# Fitting a nanobody to DNA polymerase subunit beta

A surface that mixes oily side chains, backbone polar groups and charges of both signs poses a chemical problem: a binder must cover the nonpolar parts without cutting polar groups off from both water and a bonding partner. Here that surface belongs to DNA polymerase subunit beta from an Acidobacteriota bacterium, possibly just one domain of it, and the binder is a nanobody.

Target sequence: MDALPPLIAGKLPEVRALCEKYHVKRLGVFGSVAKGTFDPERSDIDFVVEFDEDPTNTRYGWGGRLLAILSDLENVFGRKVDVVERRAIENPYFHQVLALTERPVYERTRAA

Starting nanobody: EVQLVESGGGLVQAGGSLRLSCVASGITISHNMLAWYRQPPGNERDWVATILYGRTDYADSVKGRFTVSRDNAKNTLYLQMNSLEPEDTATYYCWDKNNRIWGQGTLVTVSS

Structure prediction before any mutation:
Amino acid sequence: MDALPPLIAGKLPEVRALCEKYHVKRLGVFGSVAKGTFDPERSDIDFVVEFDEDPTNTRYGWGGRLLAILSDLENVFGRKVDVVERRAIENPYFHQVLALTERPVYERTRAA
Amino acid sequence: EVQLVESGGGLVQAGGSLRLSCVASGITISHNMLAWYRQPPGNERDWVATILYGRTDYADSVKGRFTVSRDNAKNTLYLQMNSLEPEDTATYYCWDKNNRIWGQGTLVTVSS
């Protein structure tokens, strides 16, 4: 049972639209959501993002997209959000923890 | 208190160079995700560059011309702007993601 909290699940269409807008390859949640300590009244929402590597010339690089999607996610959820870029995580233990505890929110799939 | 203060703006001819500074006080920025934005006259604020640890990223319009850097001893973020063009005319702001604060901005005017 890896269901997302109702606050997050109720906004999935908006989150999906943002992921498409910013060419996100995958987006997950971690932190209080992954630990089962999420408090809908108090908790920040922690996201981990991986962007699509796209050779096109966009207005945003990965840093710009990260900052933009952070701002837009805060607007969607009406609360503080943190977004970390998956490739910026250098701690191998943290990578292992994410692989075991991260809950997917969005993953881009190619049409079959 | 806690603030970011930009400086180094001014009037420069096309092809010229300027170096902007953003001095932080009341906070330490050495491990924060920092960004430069700019607001051209009559337009929205646009992302320019980001630095996080040793990683930098740039908007396509400034790649190869602008360099973001940080001097932790001086608690200062820099933007070196070379080969300036009239379309670089804007008020430039620094932003600290971790503390969610903006500087007051510094005006750069590039004449043709």

Residues are numbered sequentially along each chain, not by an antibody scheme, and CDR1, CDR2 and CDR3 are the nanobody's variable loops. All structures and effects come from a computer model's assessment of the interface, with nothing measured in a lab.

Each variant is built on and compared with the reference, the best design so far. Initially this is the starting nanobody, which has no reliable predicted placement on the target.

## Charged positions in CDR2 and CDR3

Q: The binder substitutions D57Y and N98E replace an acid in CDR2 with an aromatic ring and add an acid to CDR3. Neither original residue has known contacts. What is the effect?

A: The pair is expected to hurt. The binder's placement stays uncertain, so contacts cannot explain why.

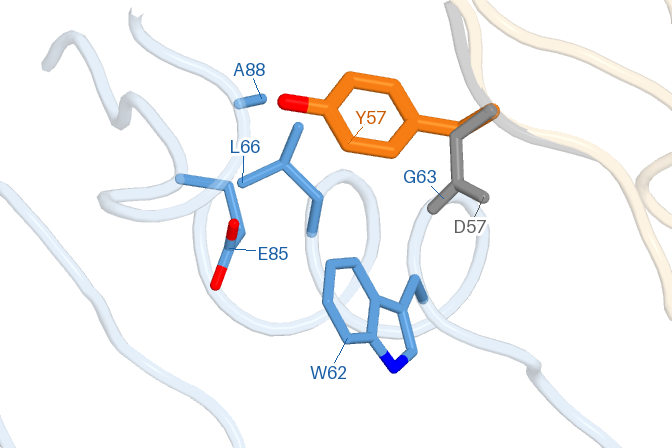
D57Y near target W62, G63, L66, E85 and A88, with the old binder overlaid on the new pose, the old side chain gray, the new one orange and target residues blue. Throughout, dashed lines are the polar contacts of just the one model drawn; the text follows the consensus of the predictions, so the two can differ.

Q: What follows when two binder arginines, both without established partners, are replaced through R55D and R100M?

A: This variant is expected to hurt, and it finds no dependable position. It makes the loops more negative, but neither substitution can be singled out.

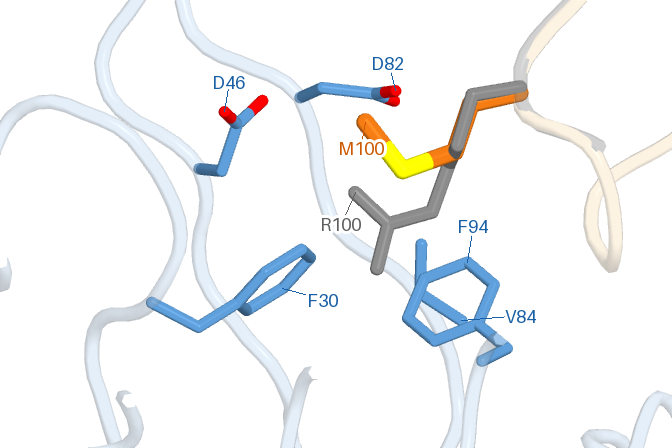
R100M near target F30, D46, D82, V84 and F94, with the old binder overlaid on the new pose.

Q: K97Y exchanges a flexible, charged CDR3 side chain of unknown contacts for a bulky ring. How does it fare?

A: Tyrosine here is expected to hurt. The effect belongs to this one substitution, though there is no trustworthy structure to explain it.

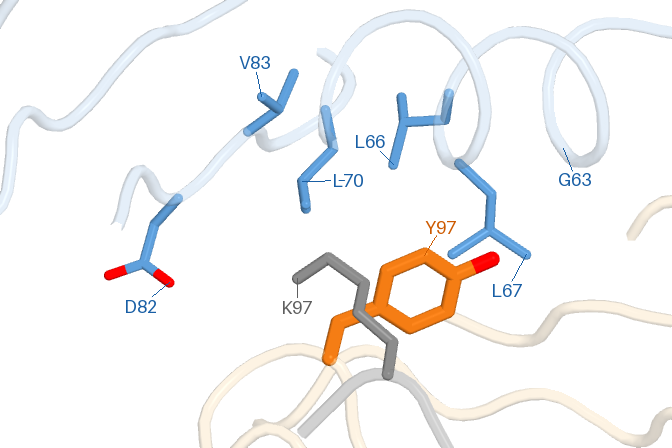
K97Y with target G63, L66, L67, L70, D82 and V83.

Q: R55E and R100E reverse the charges of both binder arginines, whose partners remain undefined. Does this help or hurt?

A: It is expected to hurt, and the complex stays unresolved. Both variants lacking these arginines fall behind, which suggests that at least one arginine is useful.

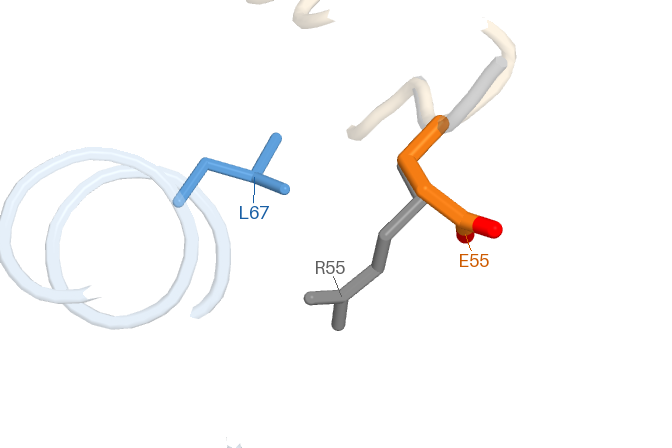
R55E beside target L67, with the old binder overlaid on the new pose.

Q: T56F and K97L put hydrophobic side chains at two binder positions with no assignable contacts. What happens?

A: No real change is expected, and the starting design remains the reference. Adding nonpolar surface in this way does not settle the binder's placement.

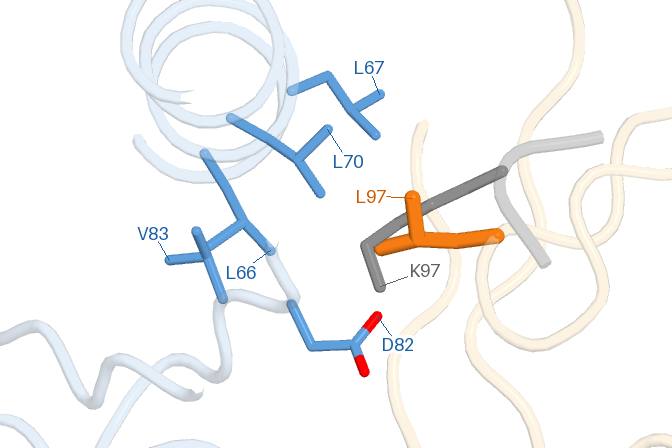
K97L with target L66, L67, L70, D82 and V83.

Q: L52Q makes a CDR2 position polar, while K97M removes a CDR3 charge. Neither old residue can be located against the target. What is the result?

A: The combination is expected to help and becomes the reference. A credible complex emerges, in which binder Q52 lies against target W62, V84 and A88 and hydrogen-bonds to the E85 backbone. Binder M97 rests on target L70. An amide that pairs with backbone and a flexible nonpolar chain beside a leucine are both plausible gains, but their shares cannot be separated.

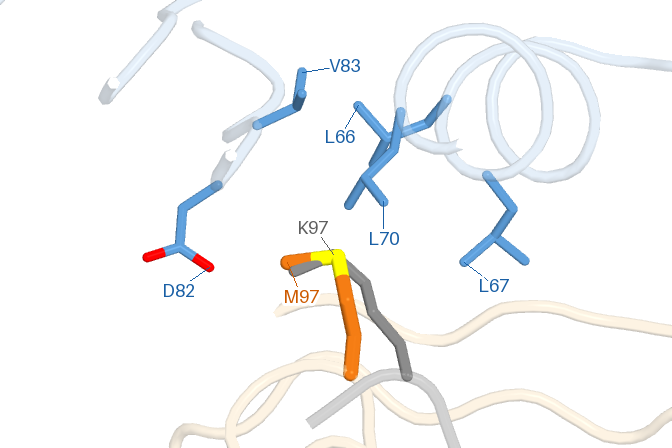
K97M with target L66, L67, L70, D82 and V83.

## Around the target strand and A88

Q: Binder Y53 touches target A88 and I89, and binder M97 touches target L70. How do Y53G and M97H affect the design?

A: Together they are expected to hurt, and the placement becomes doubtful again. Glycine removes a packing side chain and histidine is more polar than methionine, so either could weaken nonpolar contact.

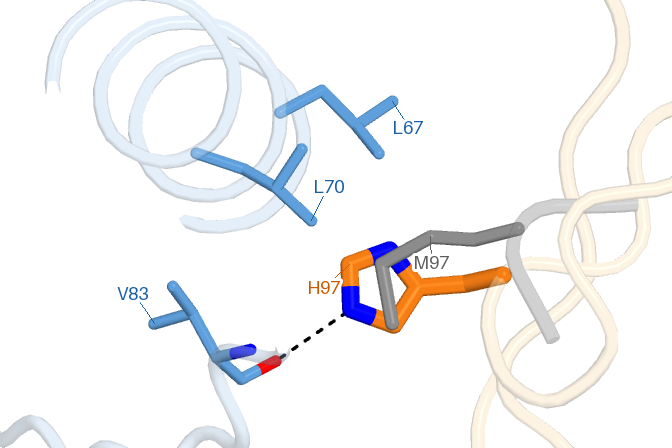
M97H with target L67, L70 and V83.

Q: Y53F removes the hydroxyl from the binder ring that sits on target A88 and I89. What does that do?

A: Losing the hydroxyl is expected to help, so F53 enters the reference. The ring keeps both contacts and also reaches target V84 and F94. This nonpolar patch probably accommodates a side chain more easily when there is no hydroxyl to satisfy.

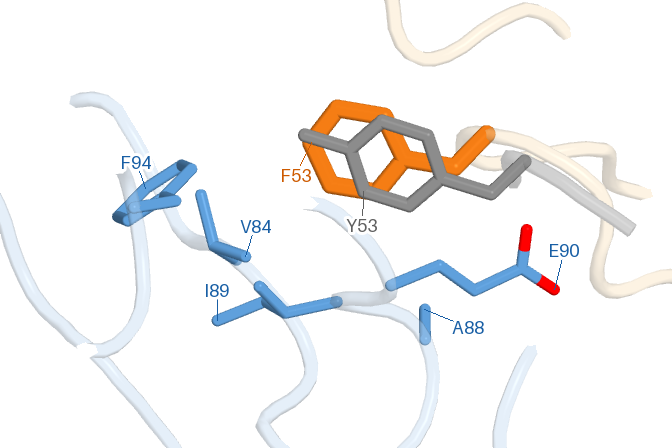
Y53F with target V84, A88, I89, E90 and F94.

Q: Binder T50 touches target G63 and hydrogen-bonds to its backbone. Binder R100 forms a salt bridge with target E74, bonds to the V81 backbone and lies against the like-charged K80. What comes of T50S with R100K?

A: These substitutions are expected to hurt badly, leaving no reliable arrangement. Lysine keeps the charge but lacks arginine's broad array of hydrogen-bond donors, while serine lacks threonine's methyl group. Either loss may be responsible.

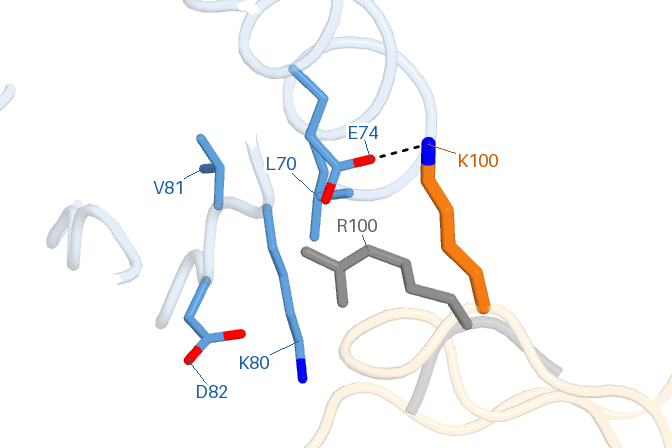
R100K with target L70, E74, K80, V81 and D82.

Q: Binder Q52 now bonds to the backbone of target V83 and E85, while binder F53 covers target V84, A88, I89 and F94. What if Q52Y and F53G move the aromatic ring one position earlier?

A: The move is expected to hurt, and no new contacts can be trusted. A tyrosine probably cannot replace both the amide's hydrogen bonds and its neighbour's packing.

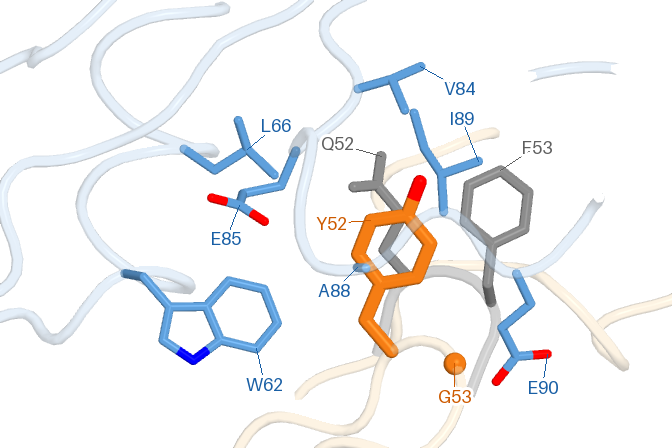
Q52Y and F53G with target W62, L66, V84, E85, A88, I89 and E90.

## The W62 helix and its surroundings

Q: Binder M33, in CDR1, lies on target L66 and L67, and binder G54 has no consistent partner. How does enlarging both, through M33F and G54V, turn out?

A: On this reference the pair is expected to hurt, and the binder loses its defined position. The added bulk may be hard to fit, though no contacts are available to confirm that.

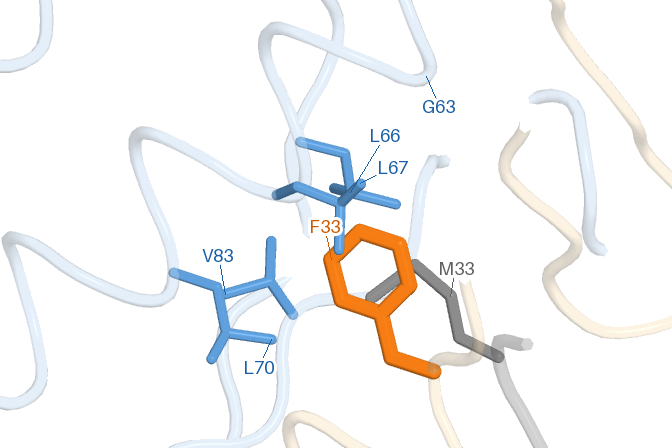
M33F with target G63, L66, L67, L70 and V83.

Q: T50V removes the binder hydroxyl at a position that bonds to target G63. F53L replaces the binder ring on target V84, A88, I89 and F94 with a smaller, branched chain. What is their joint effect?

A: They are expected to help, and both are carried forward. Binder V50 meets target W62 and G63, while binder L53 retains target A88 and I89. Binder T56 gains a backbone hydrogen bond to target W62, and binder W95 reaches target L70. Meanwhile binder A35 and M97 leave target L67, and binder W47 leaves target Y60. These scattered changes suggest that the binder reseats itself along the helix, which cannot be credited to either substitution alone.

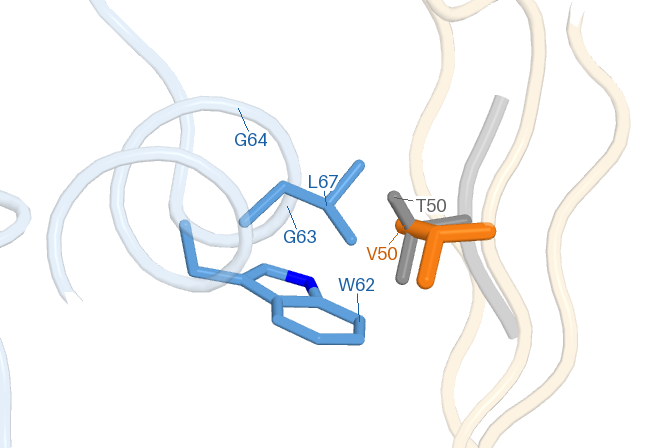
T50V with target W62, G63, G64 and L67.

Q: In this reference, binder M33 still contacts target L66 and L67, and binder G54 grazes target A88. What do M33F and G54V do here?

A: This time the pair is expected to help, and it joins the reference. Binder F33 covers the same leucines. Binder V54 nestles against target A88 and E90 and makes a backbone-to-backbone hydrogen bond with A88, although binder W95 loses target L70. Since the same pair is unfavourable without V50 and L53, its effect depends on context, perhaps because the reseated binder has room for it.

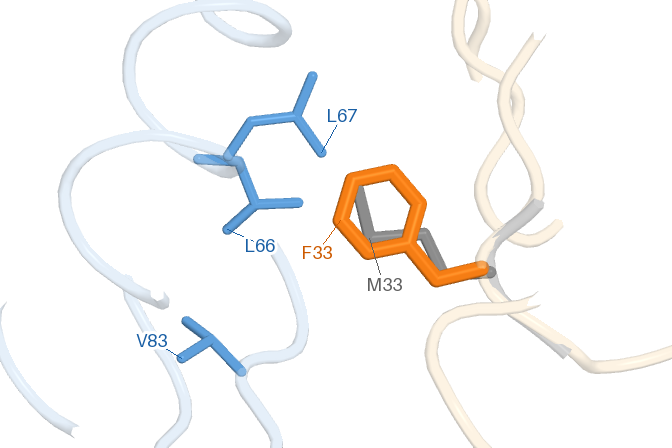
M33F with target L66, L67 and V83.

## Polar contacts from K80 to E85 of the target

Q: Binder Q52 touches target W62 and V84 and bonds to the backbone of V83 and E85. What happens when Q52L restores the starting leucine?

A: The reversal is expected to hurt severely, and the complex is no longer well defined. Leucine is similar in size, but its side chain cannot form hydrogen bonds. This isolated substitution therefore points to the glutamine amide as an anchor on the target strand.

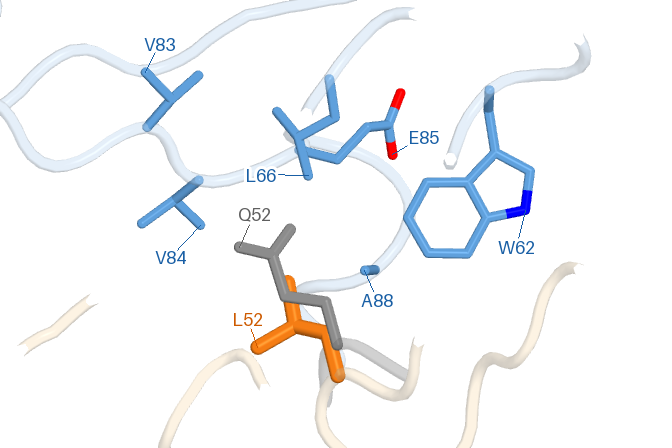
Q52L with target W62, L66, V83, V84, E85 and A88.

Q: Binder T56 and N98 make backbone hydrogen bonds to target W62 and K80, respectively. How does a variant with T56S and N98D compare?

A: It is expected to make little difference, so the reference stands. Binder D98 keeps its bond, while S56 only brushes target W62. Binder F33 gains target L70, and binder M97 loses target D82. Positions that interact through backbone may be fairly tolerant of modest side-chain changes.

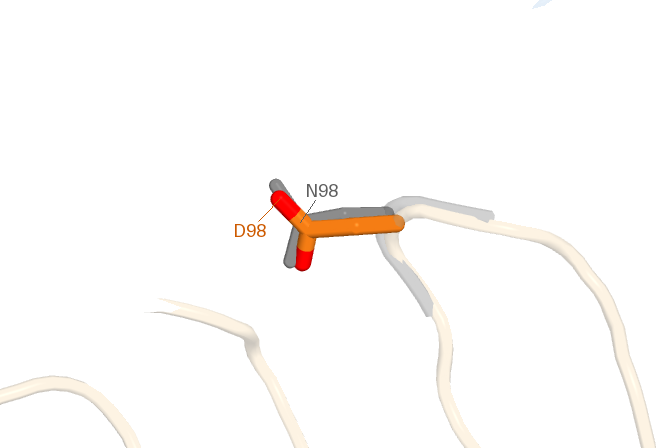
N98D, with no target residue near enough to be drawn.

Q: F33Y adds a hydroxyl to the binder ring resting on target L66 and L67. What is the consequence?

A: The addition is expected to hurt. Binder Y33 hydrogen-bonds to target E85 and contacts W62 and L66, but no longer L67, and binder M97 loses target D82. The new bond apparently does not repay the altered packing and the cost of taking a hydroxyl out of water.

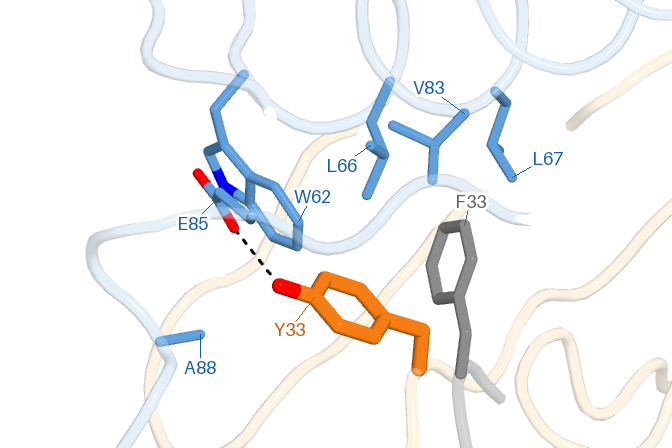
F33Y with target W62, L66, L67, V83, E85 and A88.

Q: Binder R55 forms salt bridges with target E53 and E85 and lies against W62, A88 and the like-charged R87. Binder Q52 bonds to the backbone of target V83 and E85. What follows from Q52G with R55G?

A: Removing both side chains is expected to hurt greatly, and no convincing placement remains. Lost polar contacts and a floppier CDR2 are likely causes. Because changing Q52 alone is already costly, the contribution of R55 stays uncertain.

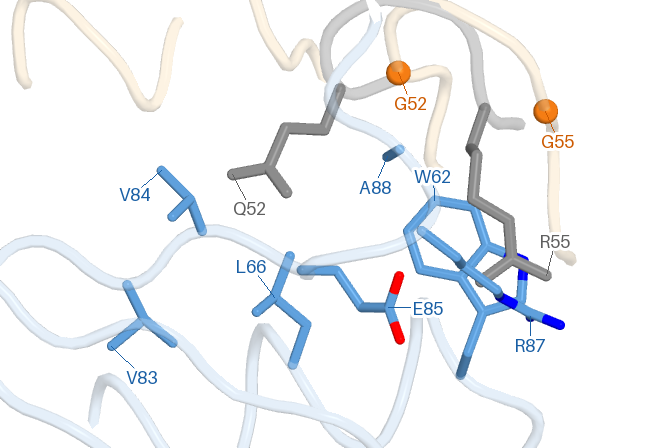
Q52G and R55G with target W62, L66, V83, V84, E85, R87 and A88.

## The whole interface

The best design is the reference carrying M33F, T50V, L52Q, Y53L, G54V and K97M. Together these substitutions are expected to help greatly relative to the start, and the interface is predicted with moderate confidence.

Final nanobody: EVQLVESGGGLVQAGGSLRLSCVASGITISHNFLAWYRQPPGNERDWVAVIQLVRTDYADSVKGRFTVSRDNAKNTLYLQMNSLEPEDTATYYCWDMNNRIWGQGTLVTVSS

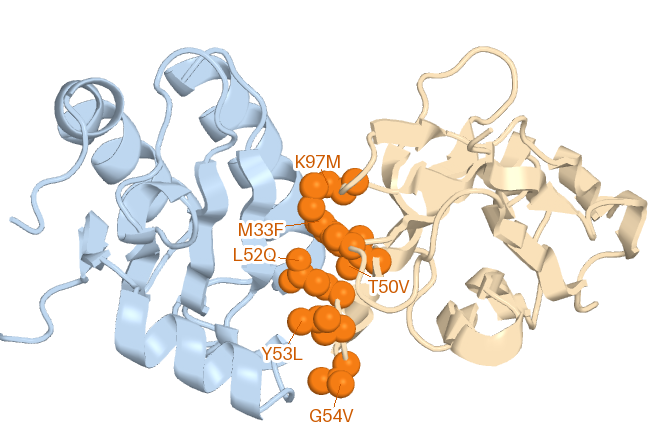
The final complex, with the target pale blue, the binder pale orange and side chains that differ from the start as orange spheres.

## What this target wants from a binder

Along the target strand, the predictions favour hydrogen bonds to backbone. The clearest case is glutamine at binder position 52, paired with target V83 and E85.

Around that anchor, they favour nonpolar side chains. Binder F33, V50, M97 and framework W47 cover the target helix from W62 to L70, while binder L53 and V54 cover target A88 to E90. Most of these arrive in paired substitutions, and F33 with V54 is favoured only once V50 and L53 are present.

Near the target's acids, the predictions favour keeping arginines: binder R55 for target E53 and E85, and binder R100 for target E74 and D82. Binder D57 adds hydrogen bonds to the backbone of target W62 and G63. None of these three binder residues is tested alone.

The predictions argue against leucine at binder position 52, and against tyrosine in place of phenylalanine at 33 or 53. Variants with glycine at 53, a ring at 97 or either arginine replaced also fall behind. Overall, the favoured binder gives the target's backbone and acids polar partners and keeps ring hydroxyls off its oily patches.